Substitutions in a minibinder directed at SUMO2-B

The target is small ubiquitin-related modifier 2-B (SUMO2-B).

Target sequence: MADDKPKEGVKTENNDHINLKVAGQDGSVVQFKIKRHTPLNKLMKAYCERQGLSMRQIRFRFDGQPINETDTPAQLEMEDEDTIDVFQQQTGGSY

Starting minibinder sequence: SDSYLEGYSEEARRIARAAAREFEELKRRGLLTPEGLDAFFARAGRALAEAMPESGQFQFFMAIAADVSDRDFDLAMSLFFKHLRANRARLRQ

The predicted pose of the binder on its target:
Amino acid sequence: MADDKPKEGVKTENNDHINLKVAGQDGSVVQFKIKRHTPLNKLMKAYCERQGLSMRQIRFRFDGQPINETDTPAQLEMEDEDTIDVFQQQTGGSY
Amino acid sequence: SDSYLEGYSEEARRIARAAAREFEELKRRGLLTPEGLDAFFARAGRALAEAMPESGQFQFFMAIAADVSDRDFDLAMSLFFKHLRANRARLRQ
């Protein structure tokens, strides 16, 4: 029963990337794989360009809290497969 | 690291790694200009579109460009998506 022959090798790779899902109000989901130290503004900009949305018209939240442009996955303690939610920017509006 | 390439063919990984080295050379020489980036994404984007799905092409873009300045990132992103969409239209024929 010696099944611990791990395929070694180059196991110097660190898993410094994390998979994140960005979920829109229309039910769409876009997956990103980025480094844990990448500022999330890059993800937010790329999401908007991919979806044809304006950054001014939407907001991004993680665990219900707004994401600031300089936050990183590491700083917000995101884990693999976590979800960022996208919402329309509130315009105020009539009463 | 290029761990996002796990699961792709050897040829796709070779194409992506070569493109990443070319981008790094442009960056090191200060050539992240509209003309330099347009030519780069035209060549690399065509090769990548034949080797991997759009999700992988997007992961390639994020892997090479996330660390550049905000201005260079915005320009690179615009040109990346220009060529990704052009390749999408061509391949759907």

All structures and binding outcomes described here are computed predictions, and none has been measured.

1. The first candidate carries Phe81Tyr in binder helix 4, where the phenylalanine rests against target Glu49 and Arg50. Predicted affinity decreases, and the starting design remains the incumbent, the best design so far. The candidate cannot be placed on the target with confidence, so its contacts are unknown. The added hydroxyl may be costly to bury against the target helix.

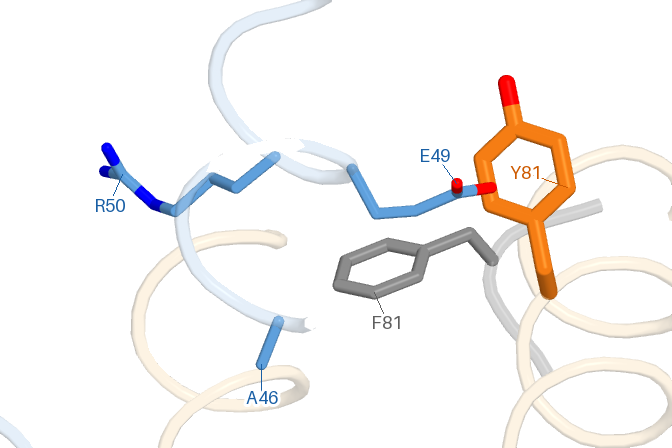
Phe81Tyr with target Ala46, Glu49 and Arg50, showing the old side chain in gray, the new one in orange and target residues in blue. In every panel, a dashed line is a polar contact in that particular model; the text counts only contacts that most of the models share.

2. Phe58Gly + Phe73Tyr alters two aromatic residues: Phe58 in helix 3 touches target Phe32 and Ala46, while Phe73 in helix 4 touches target Lys42. The modelled interface deteriorates, and the pair is dropped. No reliable binding geometry emerges. Glycine removes a hydrophobic side chain and tends to destabilize helices, a plausible cause, although the tyrosine may also contribute.

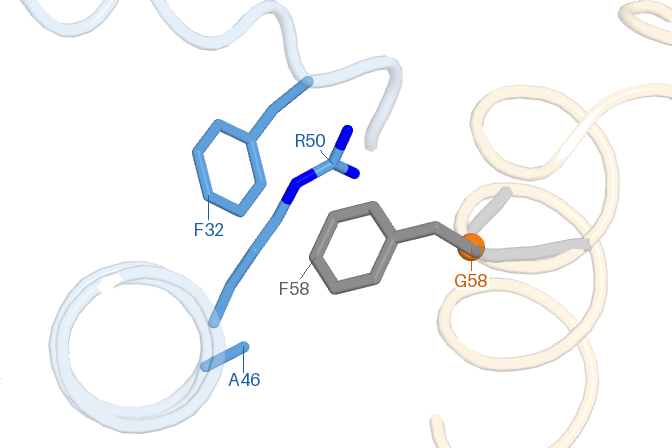
Phe58Gly, with the candidate laid onto the earlier design's pose, beside target Phe32, Ala46 and Arg50.

3. Pro53Asn + Ala86Glu changes a loop residue and a helix 4 residue, neither in lasting contact with the target. Predicted affinity is essentially unchanged, so the incumbent stands. The new side chains also stay clear of the target, which probably explains the tolerance. Elsewhere, binder Asp67 comes to rest against target Lys35 without evident benefit.

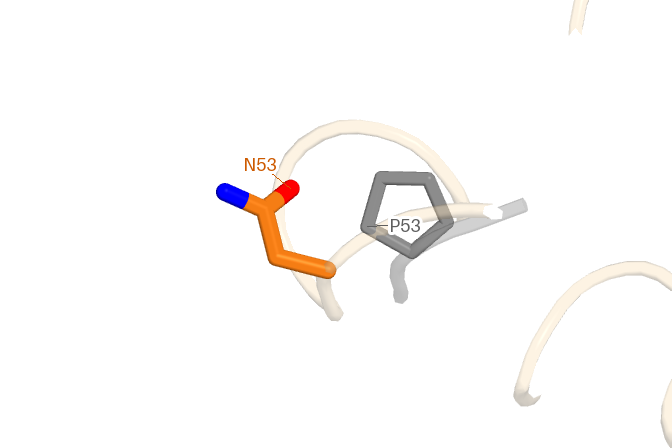
Pro53Asn, with no target residue near enough to draw.

4. Ala63His replaces a helix 3 alanine that makes no consistent contact with the target. Predicted affinity increases greatly, and this candidate becomes the incumbent. His63 forms a hydrogen bond with target His17. In addition, binder Ala65 gains a backbone hydrogen bond to target Lys42, and binder Ala66 meets target Lys35. The imidazole apparently reaches a polar partner that a methyl group cannot, and may help seat the end of the helix.

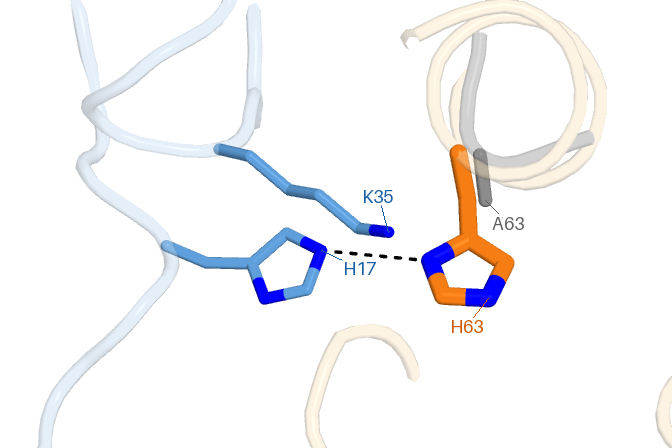
Ala63His with target His17 and Lys35.

5. In Gln59Asp, the residue replaced is a helix 3 glutamine lying against target Lys33. The modelled interface improves, and Asp59 is carried forward with His63. The aspartate still touches that lysine, while binder Phe58 gains contact with target Arg50. A negative charge beside the lysine's positive one is the likely advantage, although no salt bridge is modelled.

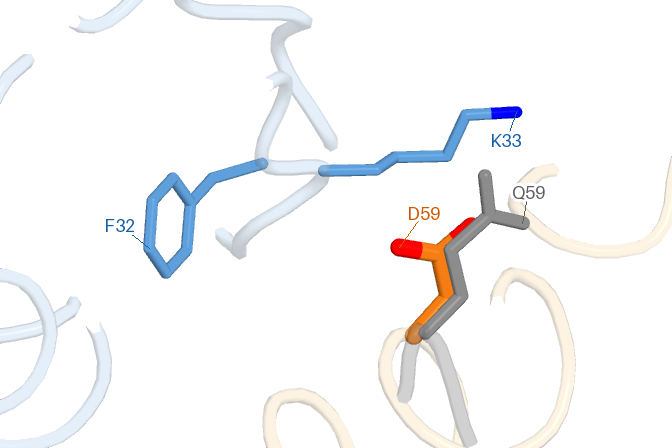
Gln59Asp with target Phe32 and Lys33.

6. Asp59Leu + Ala65Val replaces the aspartate beside target Lys33 and the helix 3 alanine whose backbone bonds to target Lys42. Predicted affinity decreases sharply, and neither substitution is kept. Both contacts survive in the candidate. Loss of the negative charge may be responsible, as may the poor helix propensity of β-branched valine, and this pair cannot separate the two.

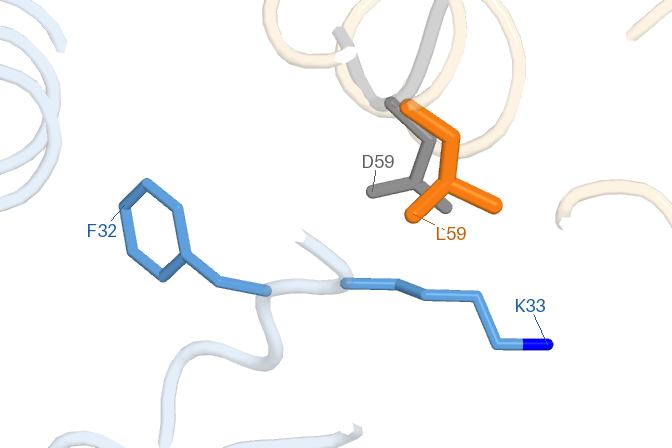
Asp59Leu, with the old binder laid onto the new pose, beside target Phe32 and Lys33.

7. Ser1Thr + Ser3Asp modifies the binder's N-terminal loop, where Ser1 grazes target Asp16 and His17, and Ser3 grazes these and target Asn15. With predicted affinity about level, the incumbent is retained. Thr1 only brushes target His17. Asp3 lies against target Asp16 and His17 and hydrogen-bonds to the histidine's backbone and side chain, but repulsion between the two aspartates may cancel that gain.

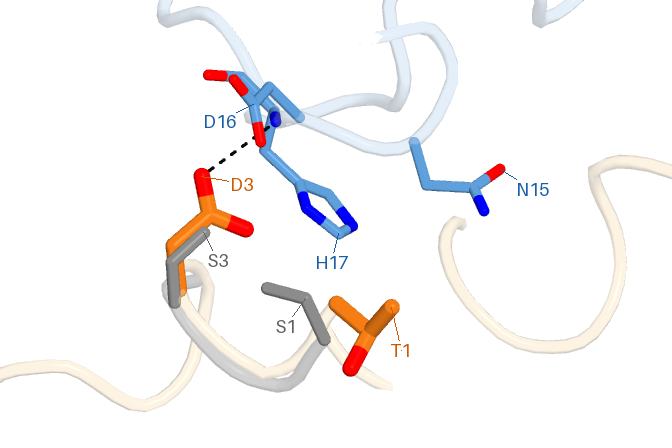
Ser1Thr + Ser3Asp with target Asn15, Asp16 and His17.

8. Phe73Trp enlarges a helix 4 ring that lies along target Lys42 and Lys45. The modelled interface deteriorates, and phenylalanine stays. Of these lysines, Trp73 touches only Lys42, and a salt bridge between binder Asp67 and target Lys35 disappears. The hydrocarbon portions of lysines offer a nonpolar surface, which a plain phenyl ring seems to fit better than an indole here.

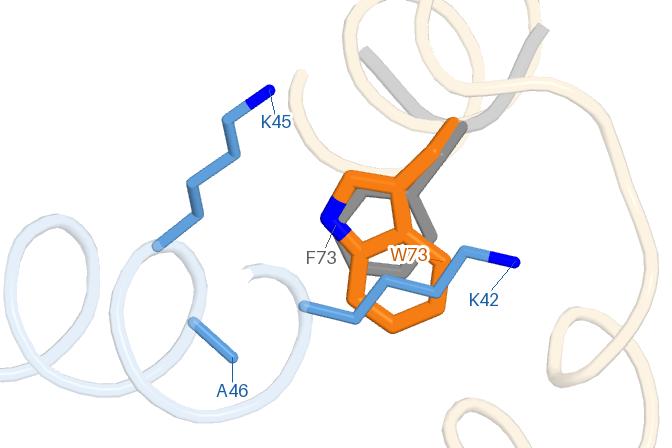
Phe73Trp with target Lys42, Lys45 and Ala46.

9. Ser3Leu + Asp59Gln replaces the serine that skims target Asn15, Asp16 and His17, together with the aspartate next to target Lys33. Predicted affinity decreases, leaving the incumbent in place. Leu3 finds no stable partner. Gln59 still touches target Lys33, but binder Tyr4 no longer does. Since this reverses the substitution in candidate 5, the missing charge is the simplest explanation, though a cost from leucine is not excluded.

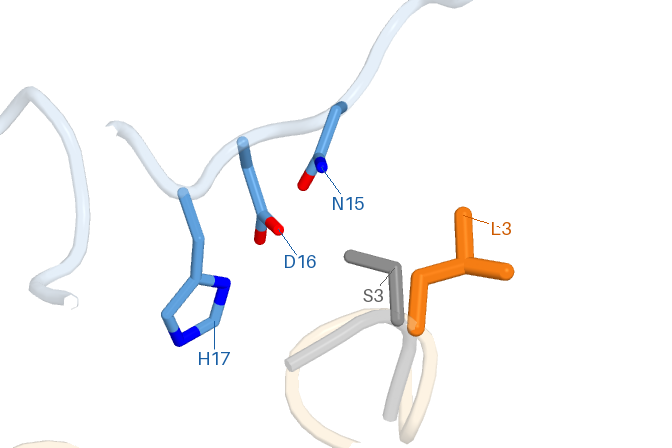
Ser3Leu with target Asn15, Asp16 and His17.

10. Ala65Leu lengthens the side chain of a residue that reaches target Lys42 through its backbone. There is no appreciable change in predicted affinity, and alanine is retained. Leu65 keeps the hydrogen bond, which requires no particular side chain. This tolerance suggests that bulk alone at position 65 does not account for candidate 6.

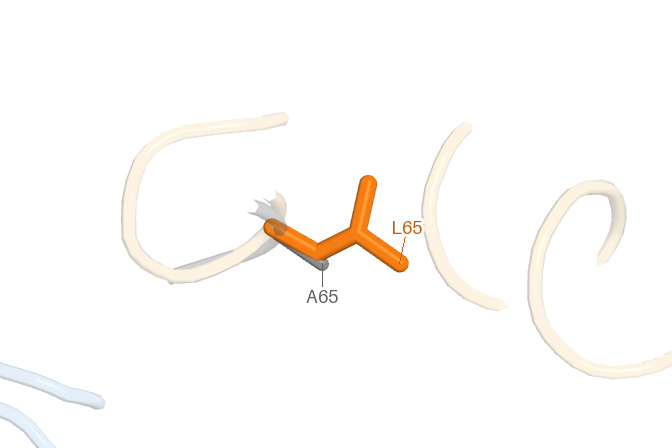
Ala65Leu, with no target residue within drawing distance.

11. Arg13Gln removes a charge from helix 1, at a position with no persistent target contact. Predicted affinity holds steady, and the substitution is not adopted. Gln13 likewise stays off the interface. Binder Phe58 loses contact with target Phe32 and Ala46, suggesting that these contacts can vary between models at little cost.

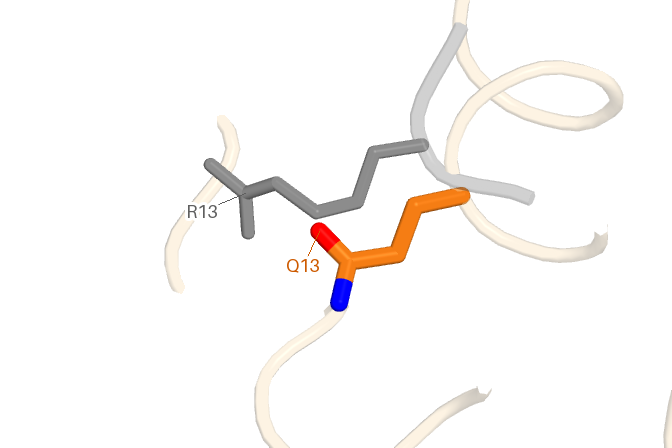
Arg13Gln, with no target residue close enough to appear.

12. Met77Trp replaces a helix 4 methionine nestled against target Lys45, Ala46 and Glu49. The modelled interface deteriorates, so the incumbent stands. Trp77 touches target Ala46, Glu49 and Arg50 but no longer Lys45. Binder Phe81 loses target Arg50, and binder Phe58 loses target Phe32 and Ala46. The large, rigid indole probably crowds its neighbours, although candidate 11 shows that the Phe58 losses are weak evidence.

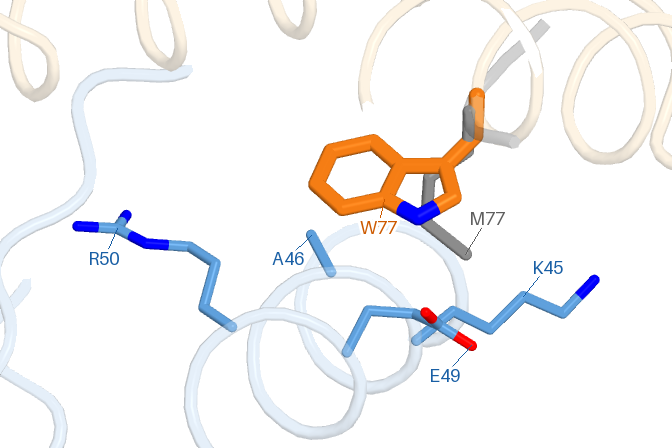
Met77Trp with target Lys45, Ala46, Glu49 and Arg50.

13. Val68Trp falls in the loop between helices 3 and 4, where the valine backbone hydrogen-bonds to target Lys42. A large decrease in predicted affinity follows, and valine is kept. Trp68 preserves the bond, and binder Glu6 gains a backbone bond to target Lys33. However, binder His63 parts from target Lys35, and binder Ala65 loses its bond to target Lys42. The bulky ring may distort the loop, though the contacts alone do not explain so large an effect.

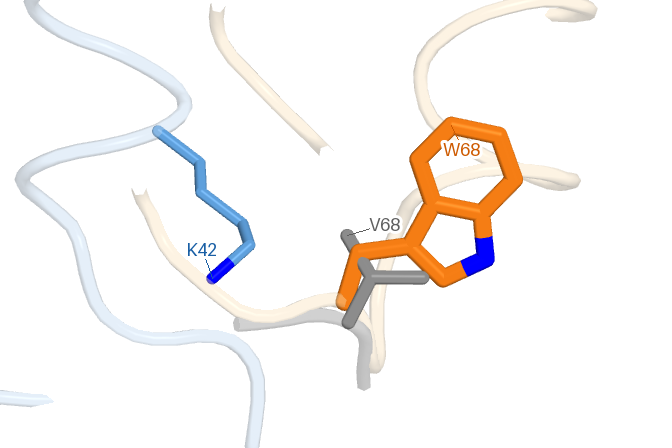
Val68Trp with target Lys42.

14. Ser1Arg + Asp59Arg replaces the serine lightly touching target Asp16 and His17 and the aspartate against target Lys33. The modelled interface deteriorates markedly, and both substitutions are discarded. Arg1 merely grazes target Asn14. Arg59 places positive charge against target Lys33, which loses its contact with binder Tyr4. Repulsion is the likely cause, consistent with the other variants at position 59, although Arg1 is not tested alone.

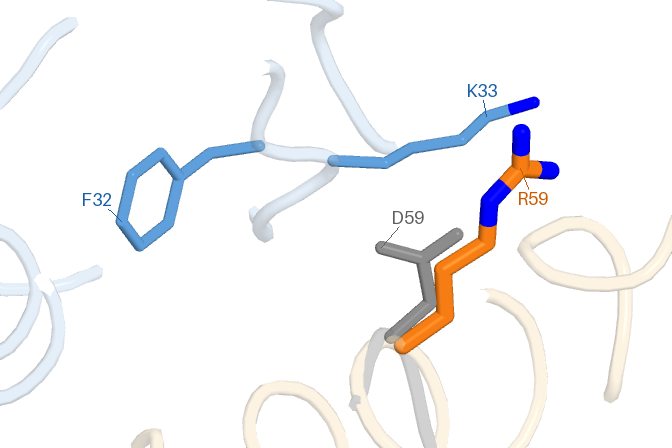
Asp59Arg with target Phe32 and Lys33.

15. Ala66Tyr changes a loop alanine that touches target Lys35 and Thr38 and bonds through its backbone to target Lys42. Predicted affinity stays much the same, as alanine's replacement brings no net advantage, and the incumbent remains. Tyr66 keeps the packing contacts, but neither it nor binder Ala65 bonds to target Lys42. Binder His63 and Asp67 also lose their interactions with target Lys35. A new salt bridge from binder Asp70 to target Lys42 may compensate.

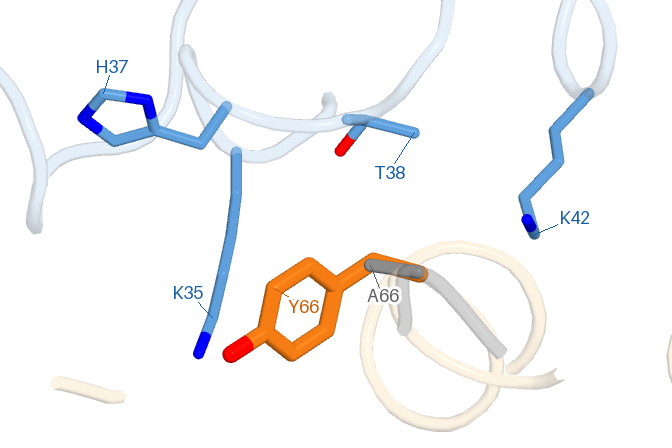
Ala66Tyr with target Lys35, His37, Thr38 and Lys42.

16. Met62Asp puts a carboxylate in helix 3 where methionine contacts target Ile34 and Lys42. Predicted affinity decreases steeply, and methionine stays. Asp62 makes a hydrogen bond to target Thr38 and a salt bridge to target Lys42, but the binder shifts position. Binder Ser55 now engages target Gln31 and Lys33, binder Phe58 trades target Arg50 for Ile34, and binder Tyr4 leaves target His17 and Lys33. The new polar bonds probably cannot repay the cost of burying a charge in a hydrophobic site.

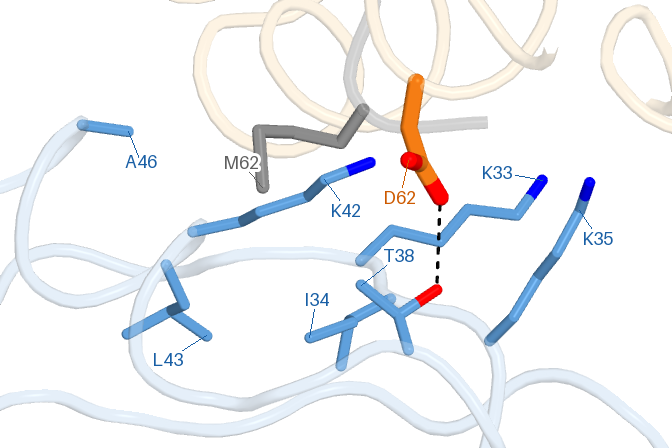
Met62Asp with surrounding target residues, including Ile34, Thr38, Lys42 and Leu43.

17. Met62Ile exchanges the same methionine, between target Ile34 and Lys42, for a branched hydrocarbon. The modelled interface is comparable to that of the incumbent, which is retained. Ile62 contacts target Phe32, Ile34 and Ala46, and binder Asp59 also reaches target Phe32. Binder Phe58, His63 and Ala65 lose their links to target Ala46, Lys35 and Lys42, respectively. Taken with candidate 16, this suggests that hydrophobicity matters more here than exact shape.

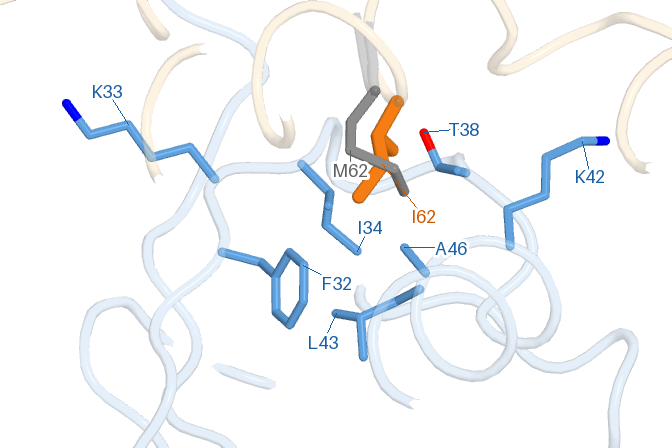
Met62Ile with surrounding target residues, including Phe32, Ile34, Lys42 and Ala46.

18. Phe58Ile + Met77Leu replaces the ring touching target Phe32, Ala46 and Arg50 and the methionine touching target Lys45, Ala46 and Glu49. Predicted affinity increases, making this candidate the incumbent. Ile58 retains target Phe32 and Arg50, and Leu77 retains all the methionine's partners. With no new partners to explain the gain, compact aliphatic side chains may simply fit more closely. Neither substitution can be credited individually.

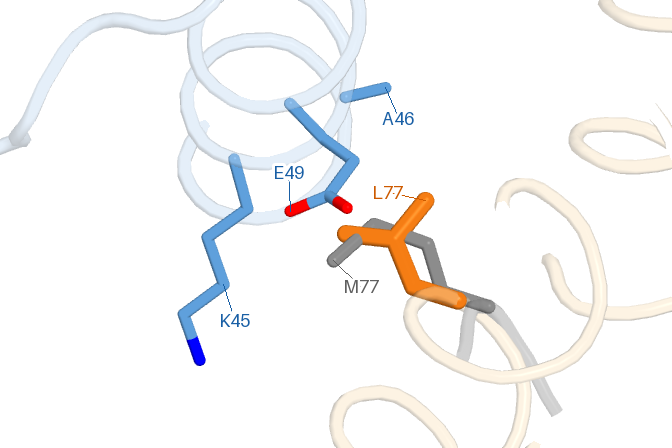
Met77Leu with target Lys45, Ala46 and Glu49.

19. Glu6Gln neutralizes a residue of the N-terminal loop that has no regular target contact. Predicted affinity is effectively unaltered, and glutamate is kept. Gln6 makes only glancing contact with target Glu8, probably too peripheral to matter.

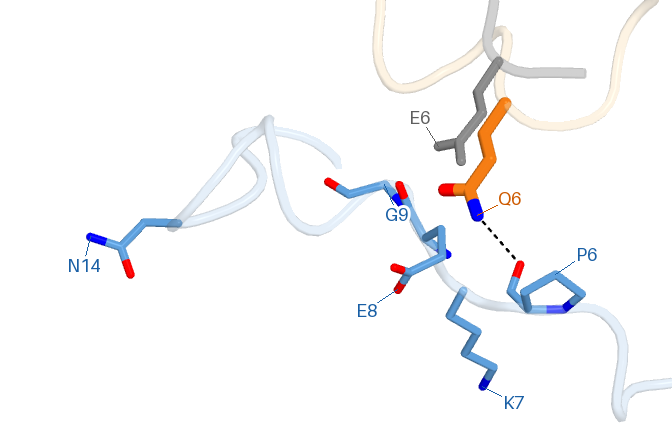
Glu6Gln with nearby target residues, including Lys7, Glu8 and Asn14.

The best design overall is candidate 18, which carries Phe58Ile + Gln59Asp + Ala63His + Met77Leu. Its predicted affinity is far higher than that of the starting design, and its interface is modelled with confidence.

Final sequence: SDSYLEGYSEEARRIARAAAREFEELKRRGLLTPEGLDAFFARAGRALAEAMPESGQIDFFMHIAADVSDRDFDLALSLFFKHLRANRARLRQ

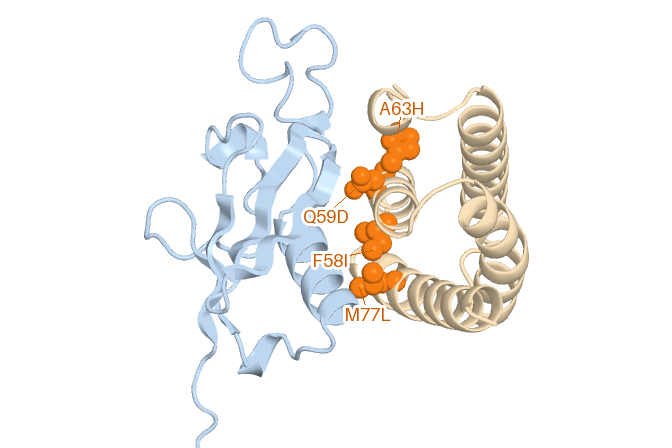
The whole final complex, with the target in pale blue, the binder in pale orange and side chains that differ from the start as orange spheres.

The predictions favor a binder that lays medium-sized hydrophobic side chains between the target's strand, at Phe32 and Ile34, and its helix, from Lys42 to Arg50. Binder Ile58 and Leu77 serve well together, with methionine or isoleucine at position 62. Binder Phe73 and Phe81 cover the nonpolar portions of the helix's charged residues, while binder Asp74 and Arg85 form salt bridges with target Lys45 and Glu49, respectively, though neither bridge is tested by substitution.

Along the strands, the models favor histidine at binder position 63, hydrogen-bonded to target His17, and aspartate at position 59, beside target Lys33. The backbone of binder residues 65, 66 and 68 holds target Lys42, with leucine tolerated at 65 and tyrosine at 66. Substitutions tried near the N-terminus or away from the interface bring no predicted gain. The changes to avoid are aspartate at 62, tryptophan at 68, 73 or 77, tyrosine at 81 and loss of the negative charge at 59, together with glycine at 58 on the weaker evidence of a paired substitution.